Client: What is the target, and where does the binder sit on it?

Consultant: It is a protein from an Armatimonadota bacterium containing the N-terminal domain of an F1/V1/A1 ATPase alpha/beta subunit. The site spans several strands and neighbouring loops, mixing hydrophobic side chains with tyrosines and acidic residues.

Client: The target sequence is: MVVGKIWRISGPLVIAENMKGAQVYEVVEVGDEALIGEIIGLEGDRAIIQVYEDTGGLTVGEKVVGTGKPLLPY

The starting binder, a nanobody, is: QVQLQESGGGLVQAGGSLRLSCAASGTIYRIDIMGWYRQAPGKEREFVATILSGGYTFYADSVKGRFTISRDNAKNTVYLQMNSLKPEDTAVYYCAVMNVLGESIFDFEFYWGQGTQVTVSS

How do they meet?

Consultant: I number each chain sequentially, without an antibody scheme. The binder's CDR3 covers the target's Pro12, Leu13, Ile15 and Ile48, while its CDR2 reaches the target's Tyr25, Gln50 and Tyr52. All structures and effects on binding here are computed, so they are plausible estimates rather than measurements.

Client: Each design modifies the best binder so far and is compared with it. What does Phe110 to Leu do in CDR3?

Consultant: It is predicted to be deleterious. Phe110 rests on the target's Gly11, Pro12 and Leu13, and with leucine no reliable binding pose emerges. This starting interface may depend on the ring's broader surface.

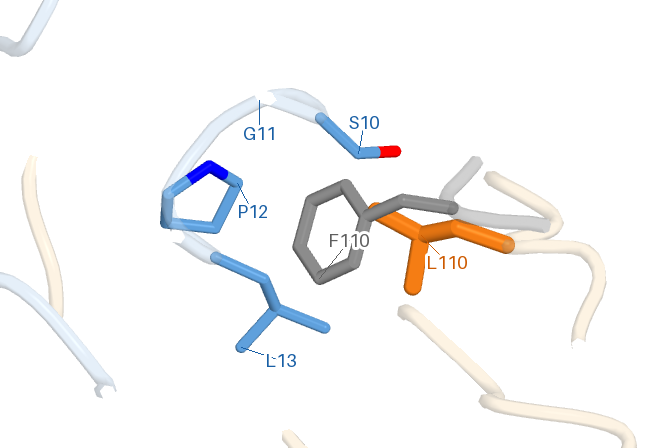
Phe110 to Leu near the target's Pro12 and Leu13, with the old side chain gray, the new one orange and target residues blue. Here and below, any dashes link polar atoms that lie close in one sampled model; the text goes by what most predictions agree on, which may be fewer bonds.

Client: What about Leu52 to Ala in CDR2 with Phe106 to Gly in CDR3?

Consultant: The prediction is strongly deleterious, with no dependable pose. Leu52 only grazes the target's Ile40, but Phe106 contacts its Ile15, Leu42, Glu43, Arg46, Ala47 and Ile48. Emptying that pocket is the likelier cause, though the substitutions are not separated.

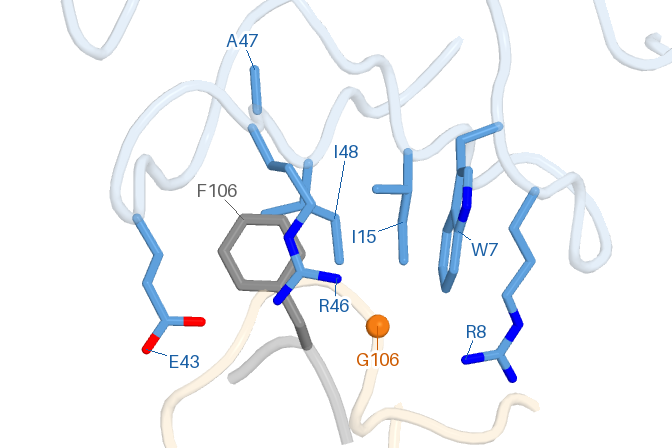
Phe106 to Gly, overlaid on the earlier pose, near the target's Ile15, Arg46 and Ile48.

Client: And Phe106 to Leu with Phe108 to Tyr?

Consultant: This pair is also predicted to be strongly deleterious, and its placement is uncertain. Phe108 originally lies against the target's Ser10, Leu13, Ile15 and Ile48. A hydroxyl could be unwelcome on that largely hydrophobic patch, or leucine could underfill the neighbouring pocket.

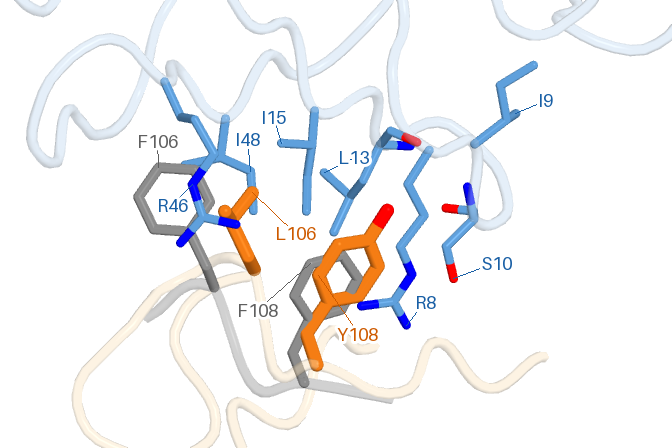
Phe106 to Leu and Phe108 to Tyr, overlaid on the earlier pose, near the target's Leu13, Ile15 and Ile48.

Client: How does Ile33 to Tyr fare in CDR1?

Consultant: It is predicted to be neutral, so it is not kept. The side chain leaves the target's Ile40 for Leu13 and Gln50, hydrogen bonding to the latter. The binder's Tyr37 meanwhile trades its own bond to Gln50 for one to the target's Val51 backbone, so the changes may roughly cancel.

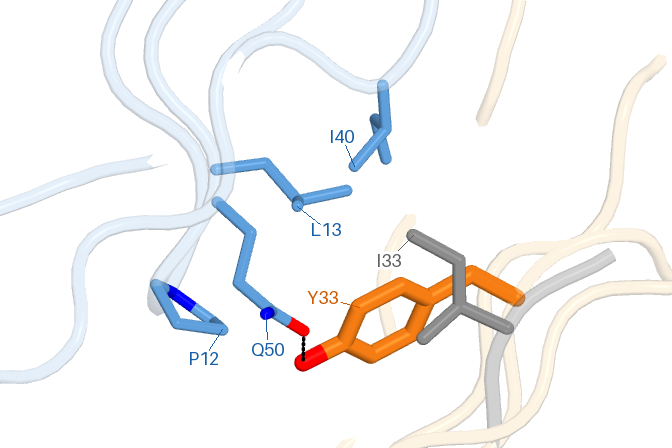
Ile33 to Tyr beside the target's Leu13, Ile40 and Gln50.

Client: What happens with Phe58 to Trp in CDR2?

Consultant: The predicted effect is neutral, and the starting design stays. Tryptophan still touches the target's Tyr52 and Leu71 but loses Leu72, so a larger ring seems to offer nothing extra.

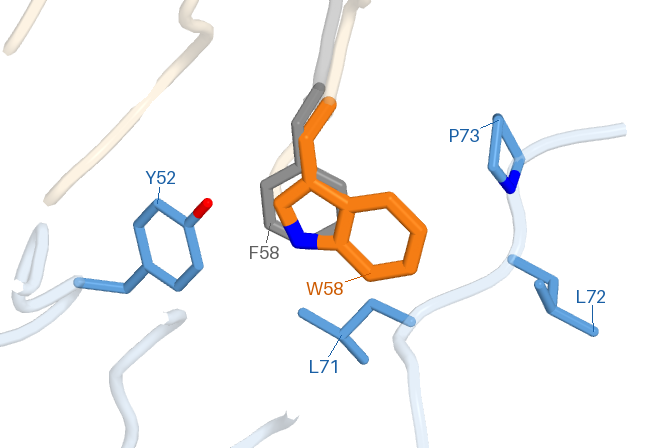
Phe58 to Trp beside the target's Tyr52, Leu71 and Leu72.

Client: Suppose we combine Phe106 to Tyr, Phe108 to Met and Phe110 to Trp?

Consultant: That is predicted to be severely deleterious. These phenylalanines cover the target from Pro12 across to Arg46, and replacing them all leaves no trustworthy pose. Added polarity, flexibility or bulk could each be responsible.

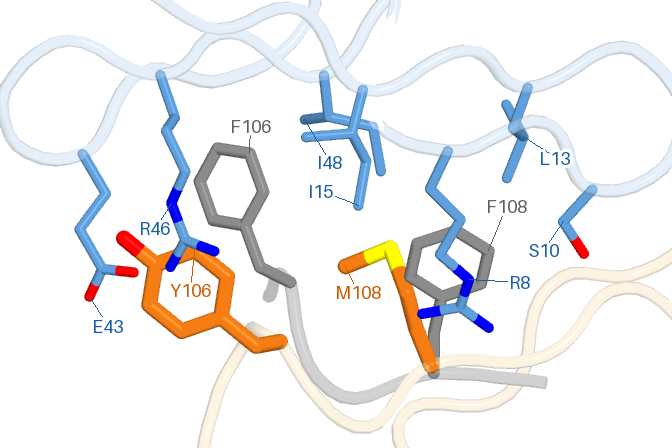
Phe106 to Tyr and Phe108 to Met, overlaid on the earlier pose, near the target's Leu13, Ile15 and Ile48.

Client: What about Phe58 to Arg with Phe110 to Leu?

Consultant: Together they are predicted to be beneficial, and both enter the best design so far. Arg58 retains contact with the target's Tyr52 and Leu71 and adds a salt bridge to Glu38. Leu110 touches only the target's Pro12. Since leucine alone was unfavorable, the salt bridge plausibly drives the gain, although arginine is never tested alone.

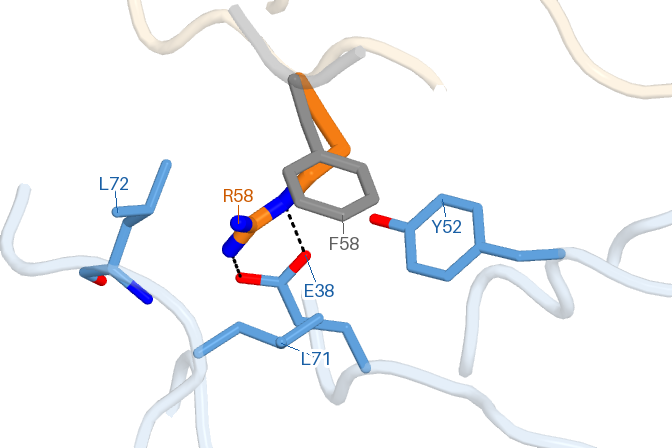
Phe58 to Arg beside the target's Glu38, Tyr52 and Leu71.

Client: And Ile33 to Leu on that background?

Consultant: It is predicted to be beneficial and is carried forward. Isoleucine leans on the target's Ile40, whereas leucine only brushes Leu13, Ile40 and Gln50. These contacts do not explain the improvement.

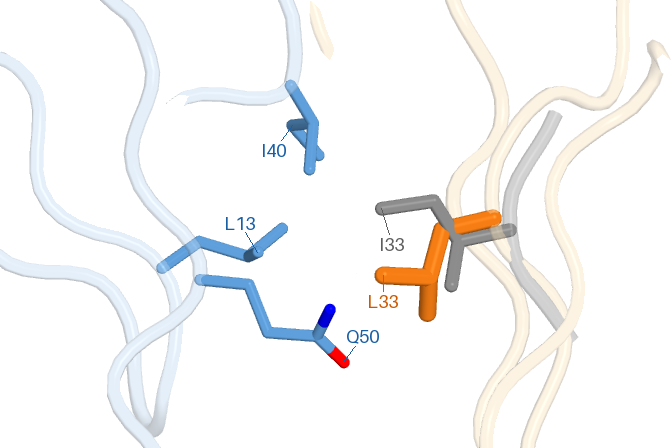
Ile33 to Leu near the target's Leu13, Ile40 and Gln50.

Client: How does Phe106 to Ile compare?

Consultant: The prediction is deleterious. Isoleucine preserves a backbone hydrogen bond to the target's Arg8 and contacts with Ile15, Arg46 and Ile48, but loses Glu43 and Ala47. A short, branched side chain probably cannot reach across the pocket.

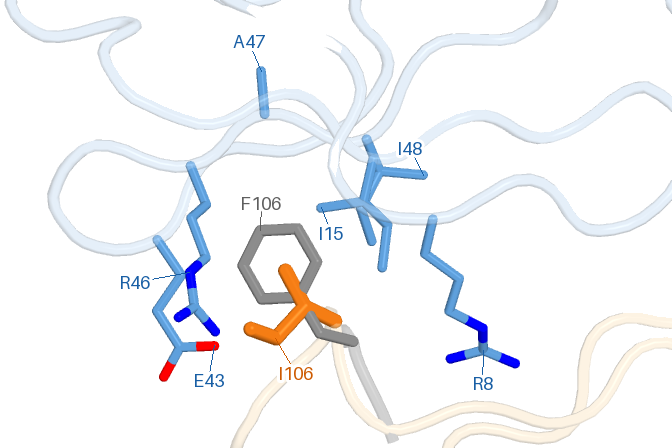
Phe106 to Ile among the target's Ile15, Glu43, Arg46 and Ala47.

Client: And Phe106 to Tyr by itself?

Consultant: A strongly deleterious effect is predicted. Tyrosine still meets the target's Ile15, Glu43 and Arg46 but loses Ala47 and Ile48. The extra hydroxyl may keep the ring from seating properly.

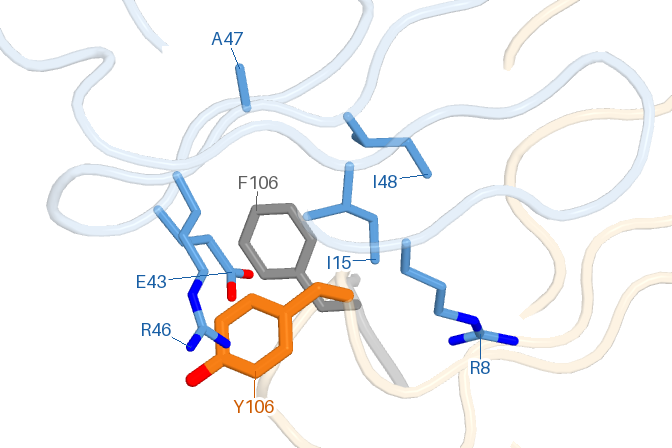
Phe106 to Tyr among the target's Ile15, Arg46, Ala47 and Ile48.

Client: What about Phe106 to Met?

Consultant: Methionine is predicted to be beneficial and joins the best design so far. It keeps all of phenylalanine's contacts and also reaches the target's Leu42. Long, unbranched and nonpolar, it can presumably bend to fit where isoleucine falls short and a ring is too rigid.

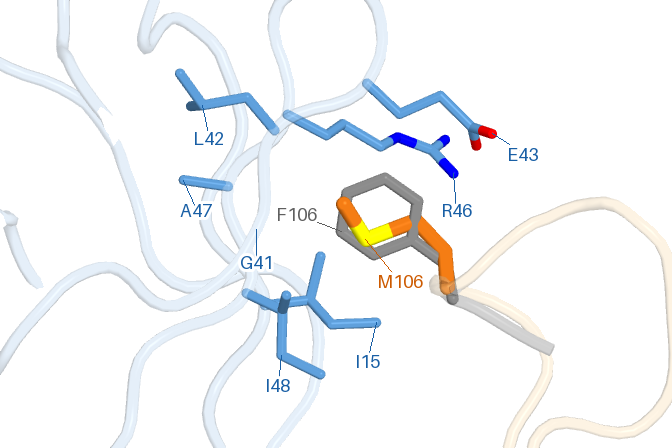
Phe106 to Met among the target's Ile15, Leu42, Arg46 and Ile48.

Client: What do Gly54 to Asn and Tyr56 to Arg in CDR2 do, together with Val100 to Ile in CDR3?

Consultant: The set is predicted to be beneficial, and all three are kept. Asn54 hydrogen bonds to the target's Tyr25, where glycine had no stable contact. Arg56 stays against Tyr25 and replaces tyrosine's hydrogen bond to the target's Glu38 with a salt bridge. Position 100 has no consistent contact either way. Elsewhere, the binder's Leu110 reaches the target's Leu13, while Met106 loses Leu42. The polar pairings look helpful, but no substitution is isolated.

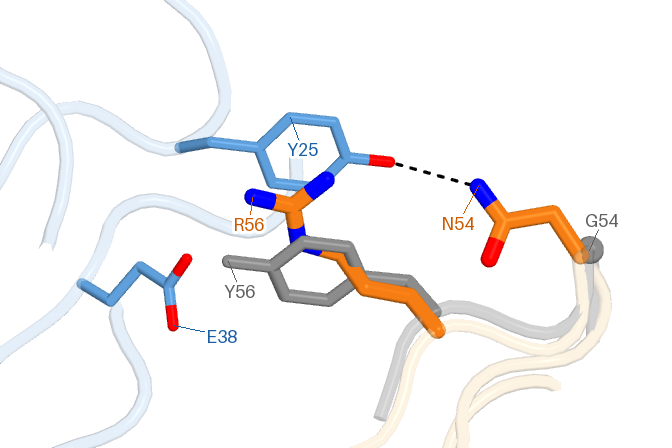
Tyr56 to Arg and Gly54 to Asn beside the target's Tyr25 and Glu38.

Client: How about Met98 to Tyr with Ile105 to Tyr, both in CDR3?

Consultant: They are predicted to be strongly deleterious. Tyr98 touches the target's Leu13 and Ile48 just as methionine does. Tyr105 retains the target's Gly41, Glu43 and Ile48 and adds Leu42, swapping a backbone hydrogen bond with Glu43 for a bond to Leu42's backbone. The contacts hardly account for the drop, though two rings might crowd the loop.

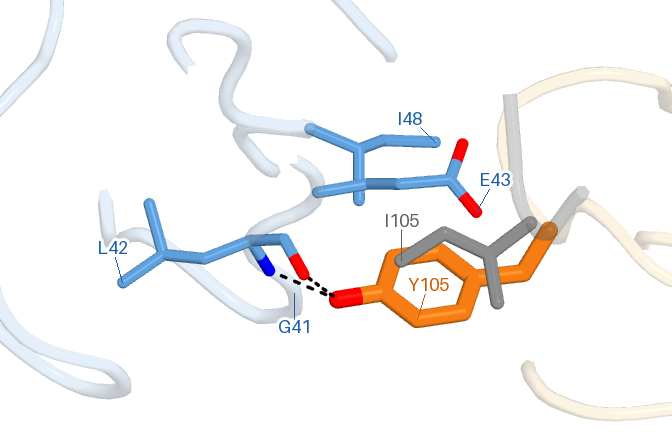
Ile105 to Tyr beside the target's Gly41, Leu42, Glu43 and Ile48.

Client: What if we make Leu110 to Phe, restoring the original residue?

Consultant: That is predicted to be deleterious. The ring adds the target's Ser10 and Gly11 to Pro12 and Leu13, but the binder's Arg58 loses contact with the target's Tyr52. The binder may shift slightly to accommodate it. The preference here has reversed since the starting design, so it appears to depend on the rest of the interface.

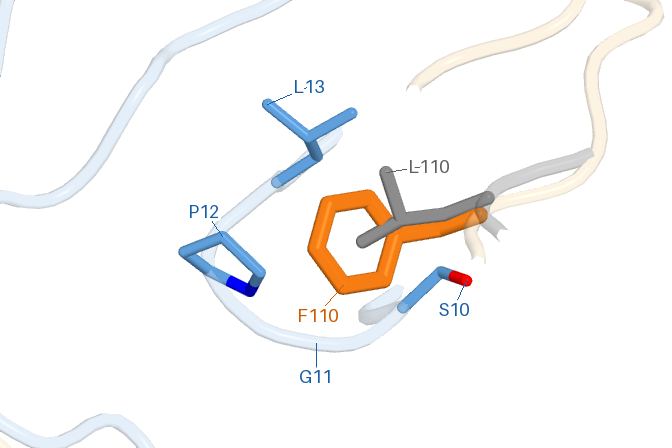
Leu110 to Phe along the target's Ser10, Gly11, Pro12 and Leu13.

Client: And Arg58 to Asn with Met106 to Phe and Leu110 to Phe?

Consultant: The predicted result is strongly deleterious. Asn58 hydrogen bonds to the target's Glu38 and Tyr52 but gives up the salt bridge and the packing against Tyr52 and Leu71. Phe106 covers the same pocket residues as methionine, and Phe110 again extends to the target's Ser10 and Gly11. Each phenylalanine was less favorable in an earlier comparison, so the lost charge need not explain everything.

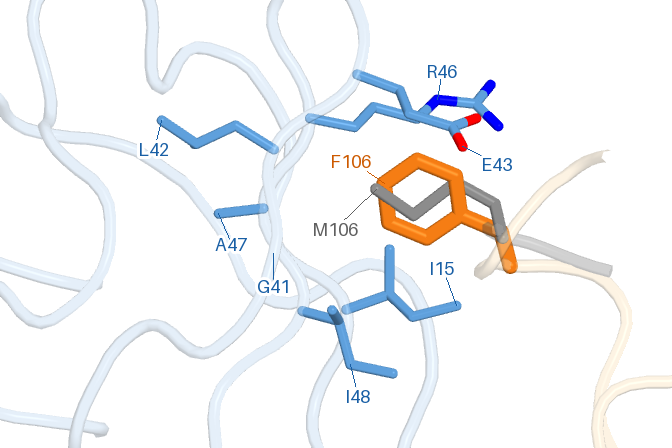
Met106 to Phe among the target's Ile15, Glu43, Arg46 and Ile48.

Client: What comes of Arg58 to Met with Met106 to Tyr?

Consultant: This combination is predicted to be strongly deleterious. Met58 holds on to the target's Tyr52 and Leu71 but cannot form the salt bridge to Glu38. Tyr106 keeps the pocket contacts and adds hydrogen bonds to the backbone of the target's Glu43 and Arg46. Those bonds evidently do not compensate, and either substitution could contribute to the loss.

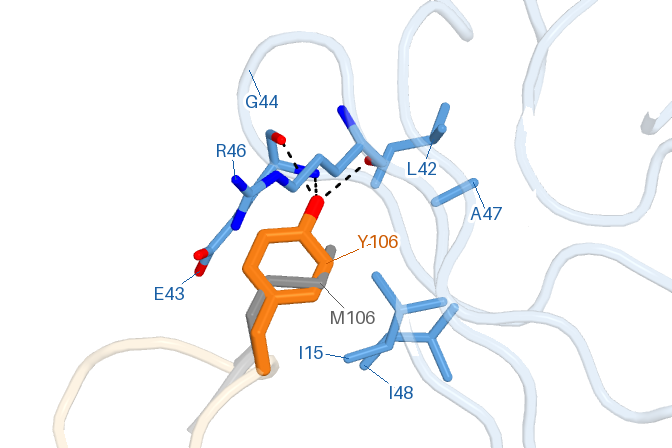
Met106 to Tyr among the target's Ile15, Glu43, Arg46 and Ile48.

Client: What about Leu33 to Val, Glu103 to Arg and Phe108 to Tyr?

Consultant: They are predicted to be severely deleterious, leaving no credible pose. Beforehand, Leu33 rests on the target's Gln50, Glu103 in CDR3 just skims Glu43, and Phe108 covers Leu13, Ile15 and Ile48. Placing a hydroxyl on that hydrophobic patch is again a suspect, but it is never tested alone.

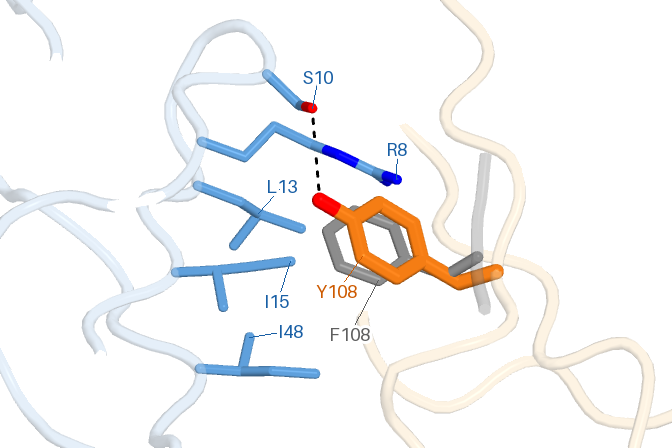
Phe108 to Tyr near the target's Leu13, Ile15 and Ile48.

Client: And Leu110 to His?

Consultant: Histidine is predicted to be strongly deleterious. It keeps the target's Pro12 and Leu13 and adds Ser10, but a polar ring probably pays a cost for shedding water against nonpolar side chains.

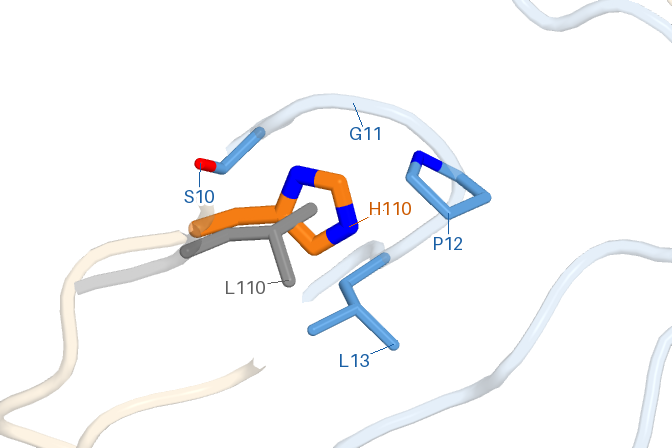
Leu110 to His beside the target's Ser10, Pro12 and Leu13.

Client: Which design is best overall?

Consultant: The one carrying Ile33 to Leu, Gly54 to Asn, Tyr56 to Arg, Phe58 to Arg, Val100 to Ile, Phe106 to Met and Phe110 to Leu. Its modelled interface is confident, and it is predicted to be far better than the start.

Its sequence is: QVQLQESGGGLVQAGGSLRLSCAASGTIYRIDLMGWYRQAPGKEREFVATILSNGRTRYADSVKGRFTISRDNAKNTVYLQMNSLKPEDTAVYYCAVMNILGESIMDFELYWGQGTQVTVSS

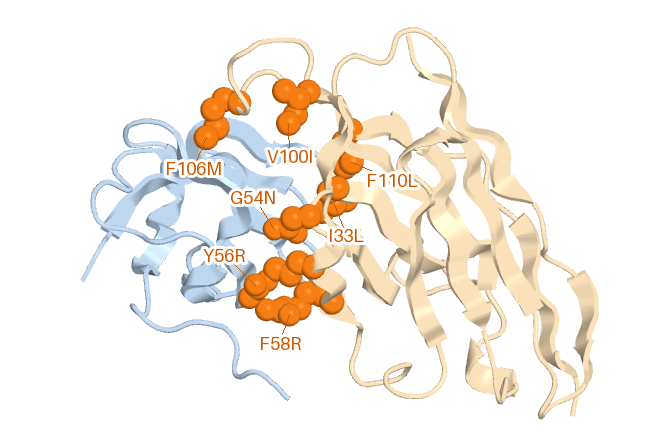
The final complex, with the target pale blue, the binder pale orange and side chains that differ from the start as orange spheres.

Client: So what does this target want from a binder?

Consultant: The predictions favor a nonpolar CDR3 surface with polar partners in CDR2. Binder position 106 does best with flexible methionine in the pocket around the target's Ile15, Arg46 and Ile48. Phe108 and Met98 cover the target's Leu13 and Ile48, and every design replacing either fares poorly, though always with other substitutions. Leucine is preferred at 33 and, once Arg58 is present, at 110 against the target's Pro12.

In CDR2, the favored designs pair Arg56 and Arg58 with the target's Glu38, and Asn54 with its Tyr25. The predictions argue against isoleucine or tyrosine at 106 and histidine at 110, and more tentatively against tyrosine at 108 or removing the charge at 58. They favor side chains that match the local shape and polarity over those that merely add contacts.